# Reading a nanobody interface with a PadR-family regulator

The starting design is a 117-residue nanobody that rests its three CDR loops and part of its framework against a largely helical target, the Transcription regulator PadR N-terminal domain-containing protein from Desulfosarcina.

Target sequence: MNRNSVGPAMSQKIFSMNLEVETVSLYLLCCAVADTGAAITRTTLQDKWNGSRASLERELRRLEEKNILCRDDAEAEGYPVYQMVGEKRWR

Starting nanobody: QVQLAESGGGLVQPGGSLRLSCSASGGISSILYVGWYRQAPGKQRELVASILLPIGDITNYADSVKGRFTISRDNVEKRVYLEMNNLKPEDTAVYYCNAVDLSGEYWGQGTQVTVSS

Backbone model:
Amino acid sequence: MNRNSVGPAMSQKIFSMNLEVETVSLYLLCCAVADTGAAITRTTLQDKWNGSRASLERELRRLEEKNILCRDDAEAEGYPVYQMVGEKRWR
Amino acid sequence: QVQLAESGGGLVQPGGSLRLSCSASGGISSILYVGWYRQAPGKQRELVASILLPIGDITNYADSVKGRFTISRDNVEKRVYLEMNNLKPEDTAVYYCNAVDLSGEYWGQGTQVTVSS
């Protein structure tokens, strides 16, 4: 749990980014996964995401393009691991 | 703009059950996410359960409640529920509903749950 937060990992800046529902939804899923203490991995997201694999990949790319989410250099079991990026670095 | 109301808290004995309800002004059709958080006196607020609504009701649970608590929504898009079974003294806390739409984040006033013999 974050020392400075007792709520979700969410940043309120997400509401000013003019993002579509699917993009904000993936962001919120990532926040929820992080709030349970689990790593944000491609496997975890695929297990939970009800949309197509292609839609998950598209929305991950959108979050990465905005620097809201980034890939860790490390991989877990051959899959990317993602990190939430601080709002000051979002594009 | 969105106002949240929690209900369903109370005093129960260990092993008992309660169902919390969270309603949003105008219903939940525009809500993307609902989370139930709890805070016991002197402790930090913690996520208990969450549901992501627009892509098929994706749920998450804290390990401490998995198998005992269930988050769900009703069929008419009015409420989100937290069904709490096999309650334990350590579940005693104020429970808060948190909701998120594209415009912002909202919190309810909280409802007290007390598990005591």

Numbering runs sequentially along each chain, not by an antibody scheme. The nanobody's CDR1 lies against target V24 and L28, CDR2 stretches from target V21 to N50, and CDR3 reaches target M10 and F15. Every structure here is a model, and every effect on binding is computed from such models rather than measured. Each mutation is made in the nanobody and compared with the working design, the best one so far.

1. Does the nanobody hold on as well with L to Y at position 52? This CDR2 leucine sits against target S25, L28 and L29. No, its predicted hold is far weaker, and no reliable pose emerges. A rigid aromatic ring is probably a poor fit for a spot that leucine already fills.

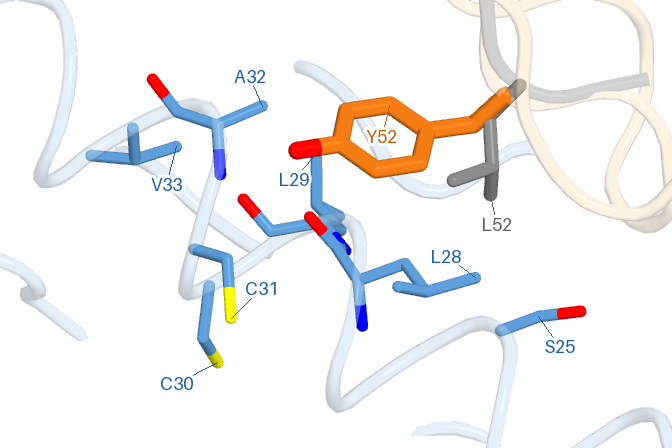
L to Y at 52, overlaid on the earlier pose near target S25, L28, L29 and A32, with the old side chain gray, the new one orange and target residues blue. In every panel, a dashed line is a polar contact in that particular model; the text follows the consensus of the predictions, so the two can differ.

2. Is binding preserved, improved or reduced by D to I at position 101, a CDR3 aspartate that only grazes target F15? The prediction is sharply reduced, with no trustworthy placement. So slight a contact does not explain the loss, but the aspartate may help shape the loop.

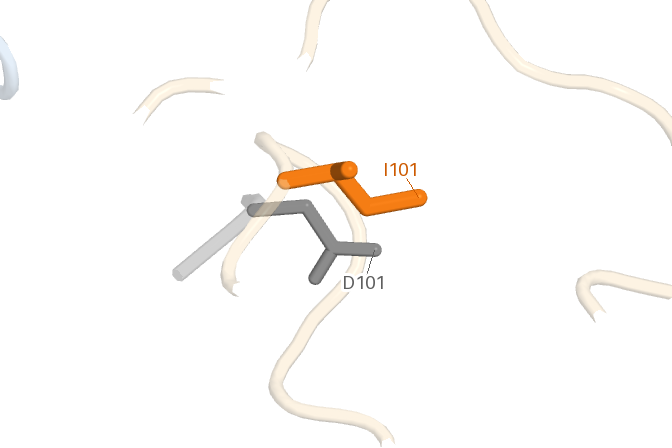
D to I at 101, with no target residue close enough to draw.

3. Does E to W at position 105, where CDR3 meets target M10, weaken binding? Yes, in the model it does. Tryptophan keeps M10 and adds target S11 and Q12, while nanobody Y33 also reaches M10. Touching more is evidently not enough, and a charged side chain may suit these partly polar surroundings better.

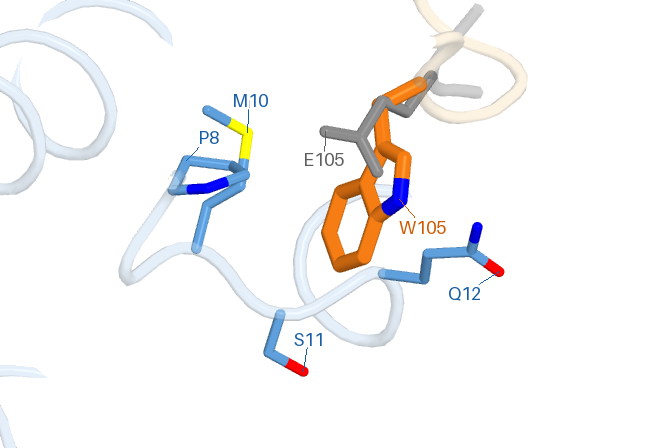
E to W at 105, beside target P8, M10, S11 and Q12.

4. Is the grip as good with L to S at position 102, where the CDR3 leucine leans on target V21 and V24? Yes, and it is predicted to be better. Serine lies against target F15 instead. Nanobody L32 trades target V24 for F15, Y33 gains target A32, and L47 forms a backbone hydrogen bond with target D35, while Q44 loses target V6 and V100 loses target L28. The smaller residue seems to let the whole nanobody settle differently. This becomes the working design.

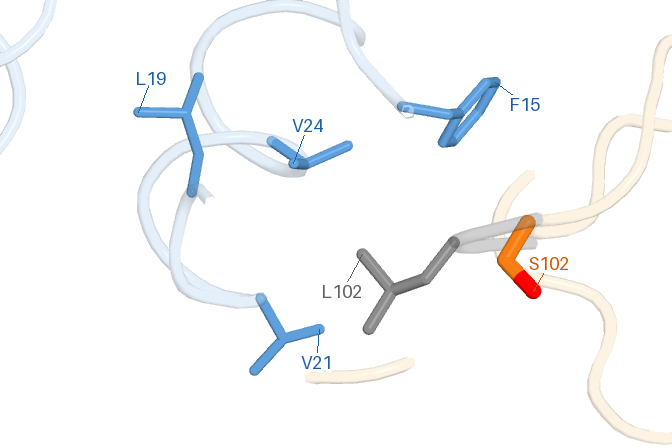
L to S at 102, among target F15, L19, V21 and V24.

5. What happens to binding with D to N at position 57, a CDR2 residue that just brushes target N50? Predicted binding drops steeply, and the model finds no convincing pose. Asparagine is nearly the same shape, so the lost charge may matter, though the contacts do not show why.

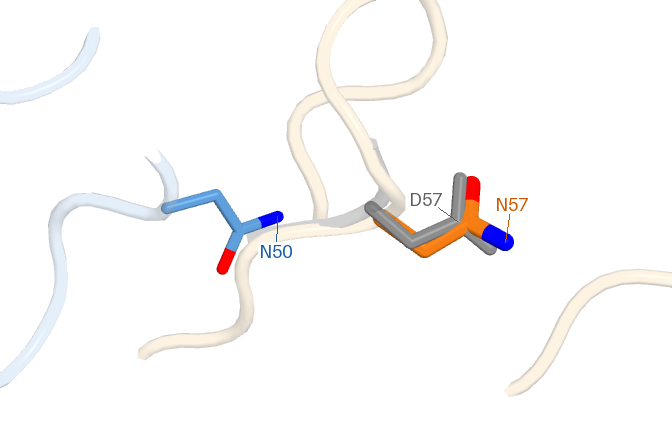
D to N at 57, overlaid on the earlier pose beside target N50.

6. Does the design bind less well with L to M at position 32, where CDR1 rests on target F15 and L28? No, it is expected to bind better. Methionine keeps both and reaches target V24, and nanobody I55 picks up target V21. A longer, more flexible side chain plausibly follows this hydrophobic surface more closely. The working design now carries M32 and S102.

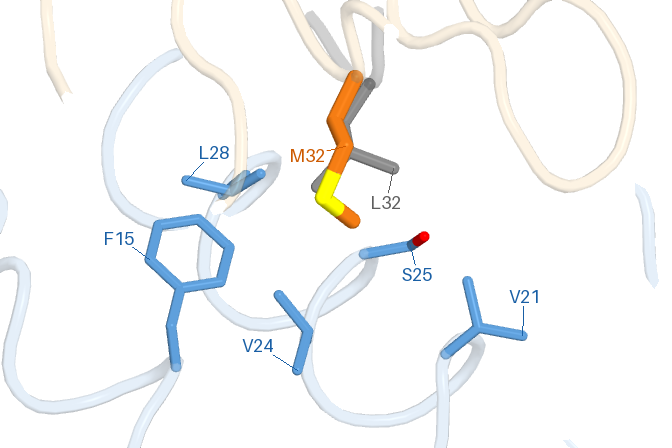
L to M at 32, among target F15, V21, V24, S25 and L28.

7. Does the hold survive S to Y at position 50, a CDR2 serine in faint contact with target A32? No, the computed result is far worse, with no dependable pose. There is probably too little room for a ring so close to the target helix.

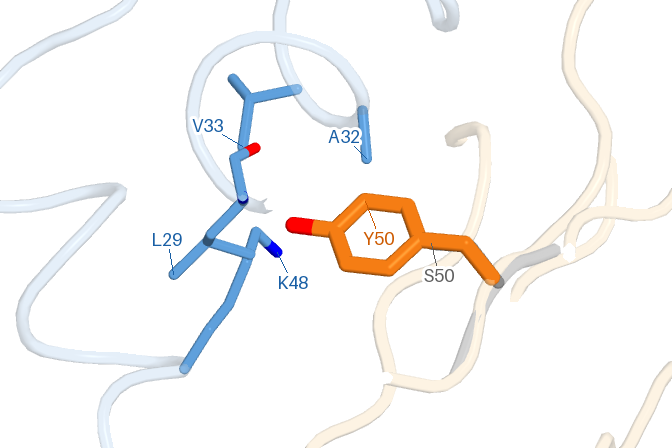
S to Y at 50, overlaid on the earlier pose near target L29, A32, V33 and K48.

8. Is binding kept, raised or lowered by S to L at position 102, which puts leucine back where serine now touches target F15? It is predicted to be lowered. Leucine also touches F15, and nanobody V100 regains target L28, but M32 loses target F15, L52 loses target L29 and I55 loses target V21. Serine thus wins with either residue at 32, perhaps because it leaves other side chains room to pack.

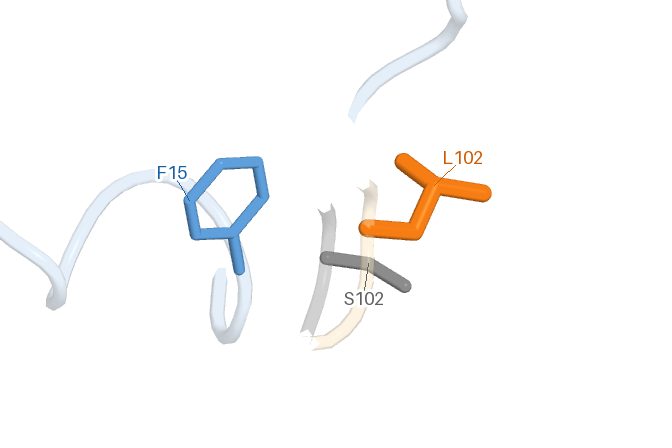
S to L at 102, beside target F15.

9. Is binding weaker with P to Q at position 54, where CDR2 presses on target V21? Yes, much weaker in the prediction. Glutamine hardly reaches V21, and neighboring I55 loses target V21 and E22. Nanobody K66 moves away from the like charge of target K48, but any relief is outweighed. Proline likely supplies both a nonpolar surface and a stiff turn that positions I55.

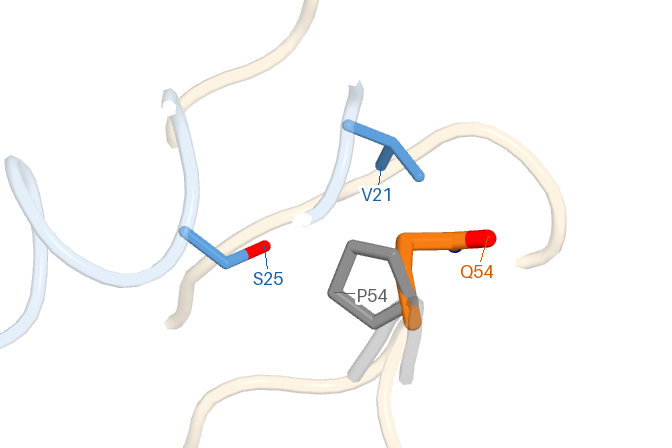
P to Q at 54, beside target V21 and S25.

10. Does the nanobody hold on as well with G to T at position 104, a CDR3 glycine that skims target Q12? No, its modelled hold is much poorer, and its placement is uncertain. Glycine permits backbone angles that branched threonine resists, and the loop may need them.

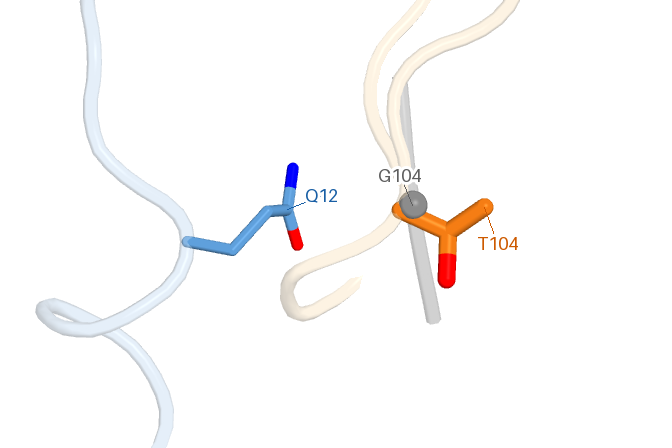
G to T at 104, overlaid on the earlier pose beside target Q12.

11. How does binding respond to V to G at position 100, where CDR3 nestles against target M10 and F15? It is predicted to fall heavily, and no credible pose is found. Removing the side chain presumably leaves a hydrophobic gap and loosens the loop.

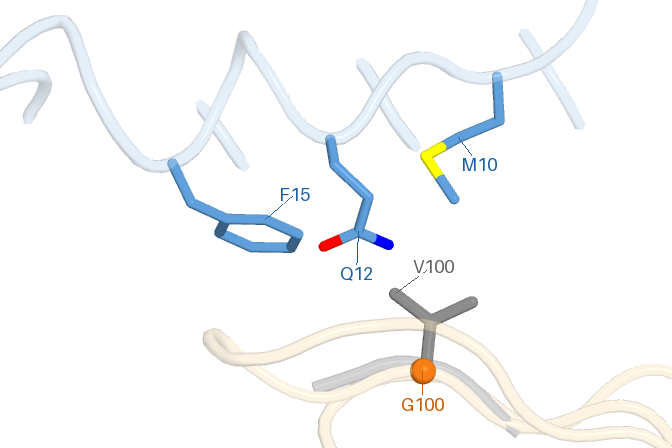
V to G at 100, overlaid on the earlier pose near target M10, Q12 and F15.

12. Does G to S at position 56 make a weaker binder, given that this CDR2 glycine hydrogen-bonds through its backbone to target N50? Yes, far weaker by prediction, with no settled pose. Serine has the same backbone atoms, but it may not adopt the turn that presents them to N50.

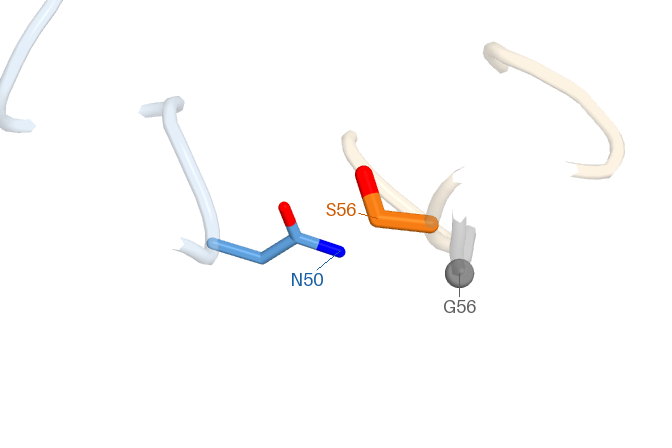
G to S at 56, overlaid on the earlier pose beside target N50.

13. Is the grip maintained with Y to W at position 33, a CDR1 tyrosine lying on target A32? No, the model has it holding less well. Tryptophan keeps A32 and adds target L28, but nanobody L47 loses its backbone bond to target D35, L52 loses target L29 and I55 loses target V21. The larger ring may prop the surfaces apart.

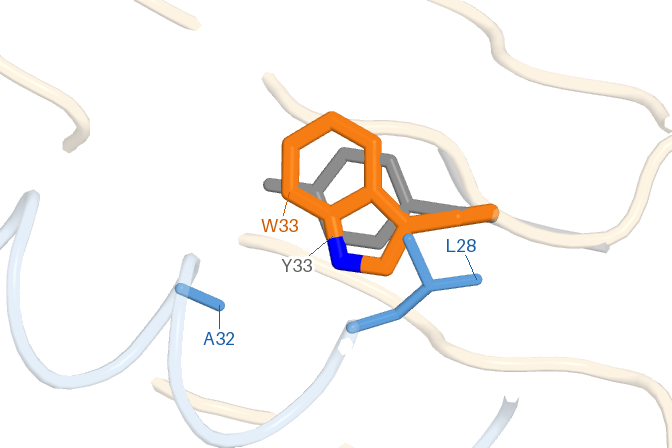
Y to W at 33, beside target L28 and A32.

14. Is binding preserved, improved or reduced by L to A at position 52, the leucine against target S25, L28 and L29? It is greatly reduced in the prediction, and the pose is unreliable. With both alanine and tyrosine faring badly, this spot appears to need a hydrophobic side chain of about leucine's size.

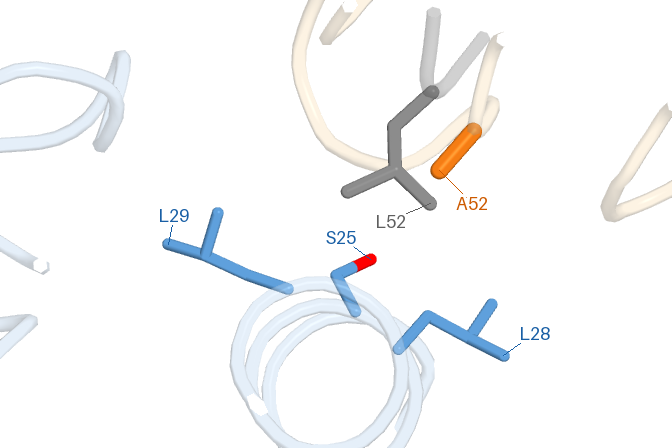
L to A at 52, beside target S25, L28 and L29.

15. Does the nanobody bind less well with D to Y at position 101, where aspartate lightly touches target Q12 and F15? Yes, predicted binding is far poorer, and the model cannot place it with confidence. As with isoleucine, the loss may reflect a role for aspartate within the loop.

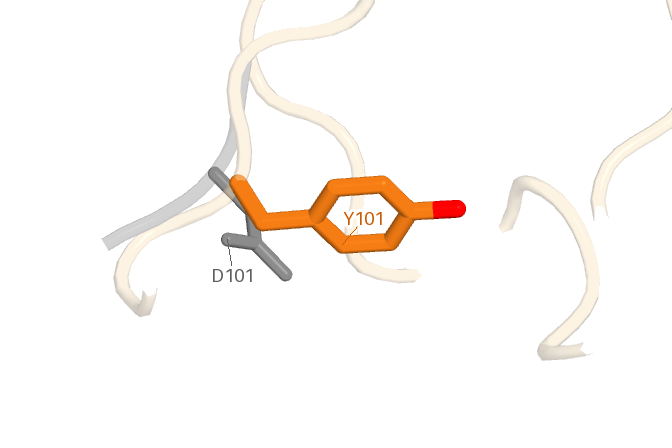
D to Y at 101, overlaid on the earlier pose, with no target residue close enough to draw.

16. Does the hold last with G to P at position 104, the glycine at the edge of target Q12? No, it is computed to be much weaker, without a well-defined pose. Proline, like threonine, restricts the backbone, which again suggests that CDR3 relies on glycine's freedom here.

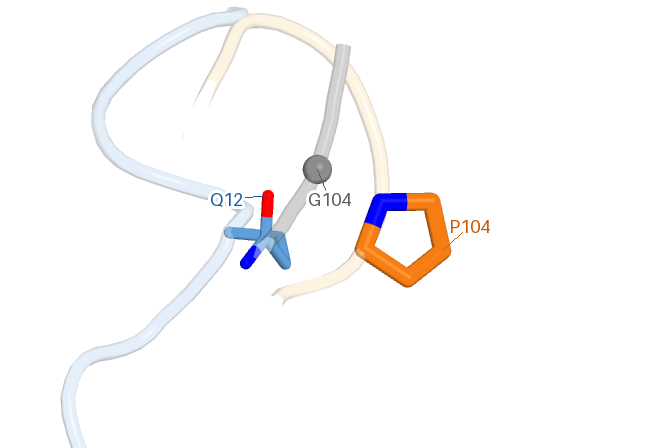
G to P at 104, beside target Q12.

The best design overall carries L to M at position 32 and L to S at position 102. Its predicted binding is far better than the starting design's, and its interface is modelled with confidence.

Final nanobody: QVQLAESGGGLVQPGGSLRLSCSASGGISSIMYVGWYRQAPGKQRELVASILLPIGDITNYADSVKGRFTISRDNVEKRVYLEMNNLKPEDTAVYYCNAVDSSGEYWGQGTQVTVSS

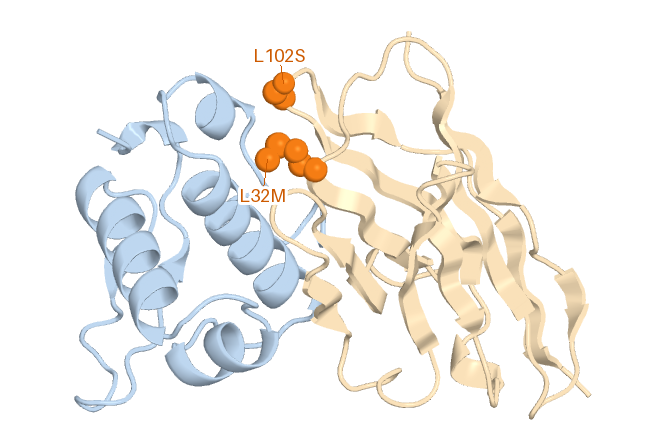
The final complex, with the target pale blue, the nanobody pale orange and the mutated side chains as orange spheres.

So what does this target want? The predictions favor well-fitted nonpolar side chains across its helical face: flexible M32 on target F15, V24 and L28, medium-sized L52 on target S25, L28 and L29, compact V100 on target M10 and F15, and P54 with I55 at target V21. They also favor a small serine at 102 and tyrosine over tryptophan at 33.

Polar contacts surround this core in the final model. The backbones of nanobody I55 and G56 hydrogen-bond to target N50, framework Y37 and L47 to target D35, and N60 to target A32 and K48, while E105 forms a salt bridge with target R3. Of these nanobody positions, only 56 and 105 are varied here, and both do better unchanged.

The predictions argue against bulkier rings at 33, 50, 52 and 105, and against trimming L52 or V100. They also favor keeping the glycines at 56 and 104 and the aspartates at 57 and 101, since even a residue that hardly meets the target may hold a loop in the shape that fits it.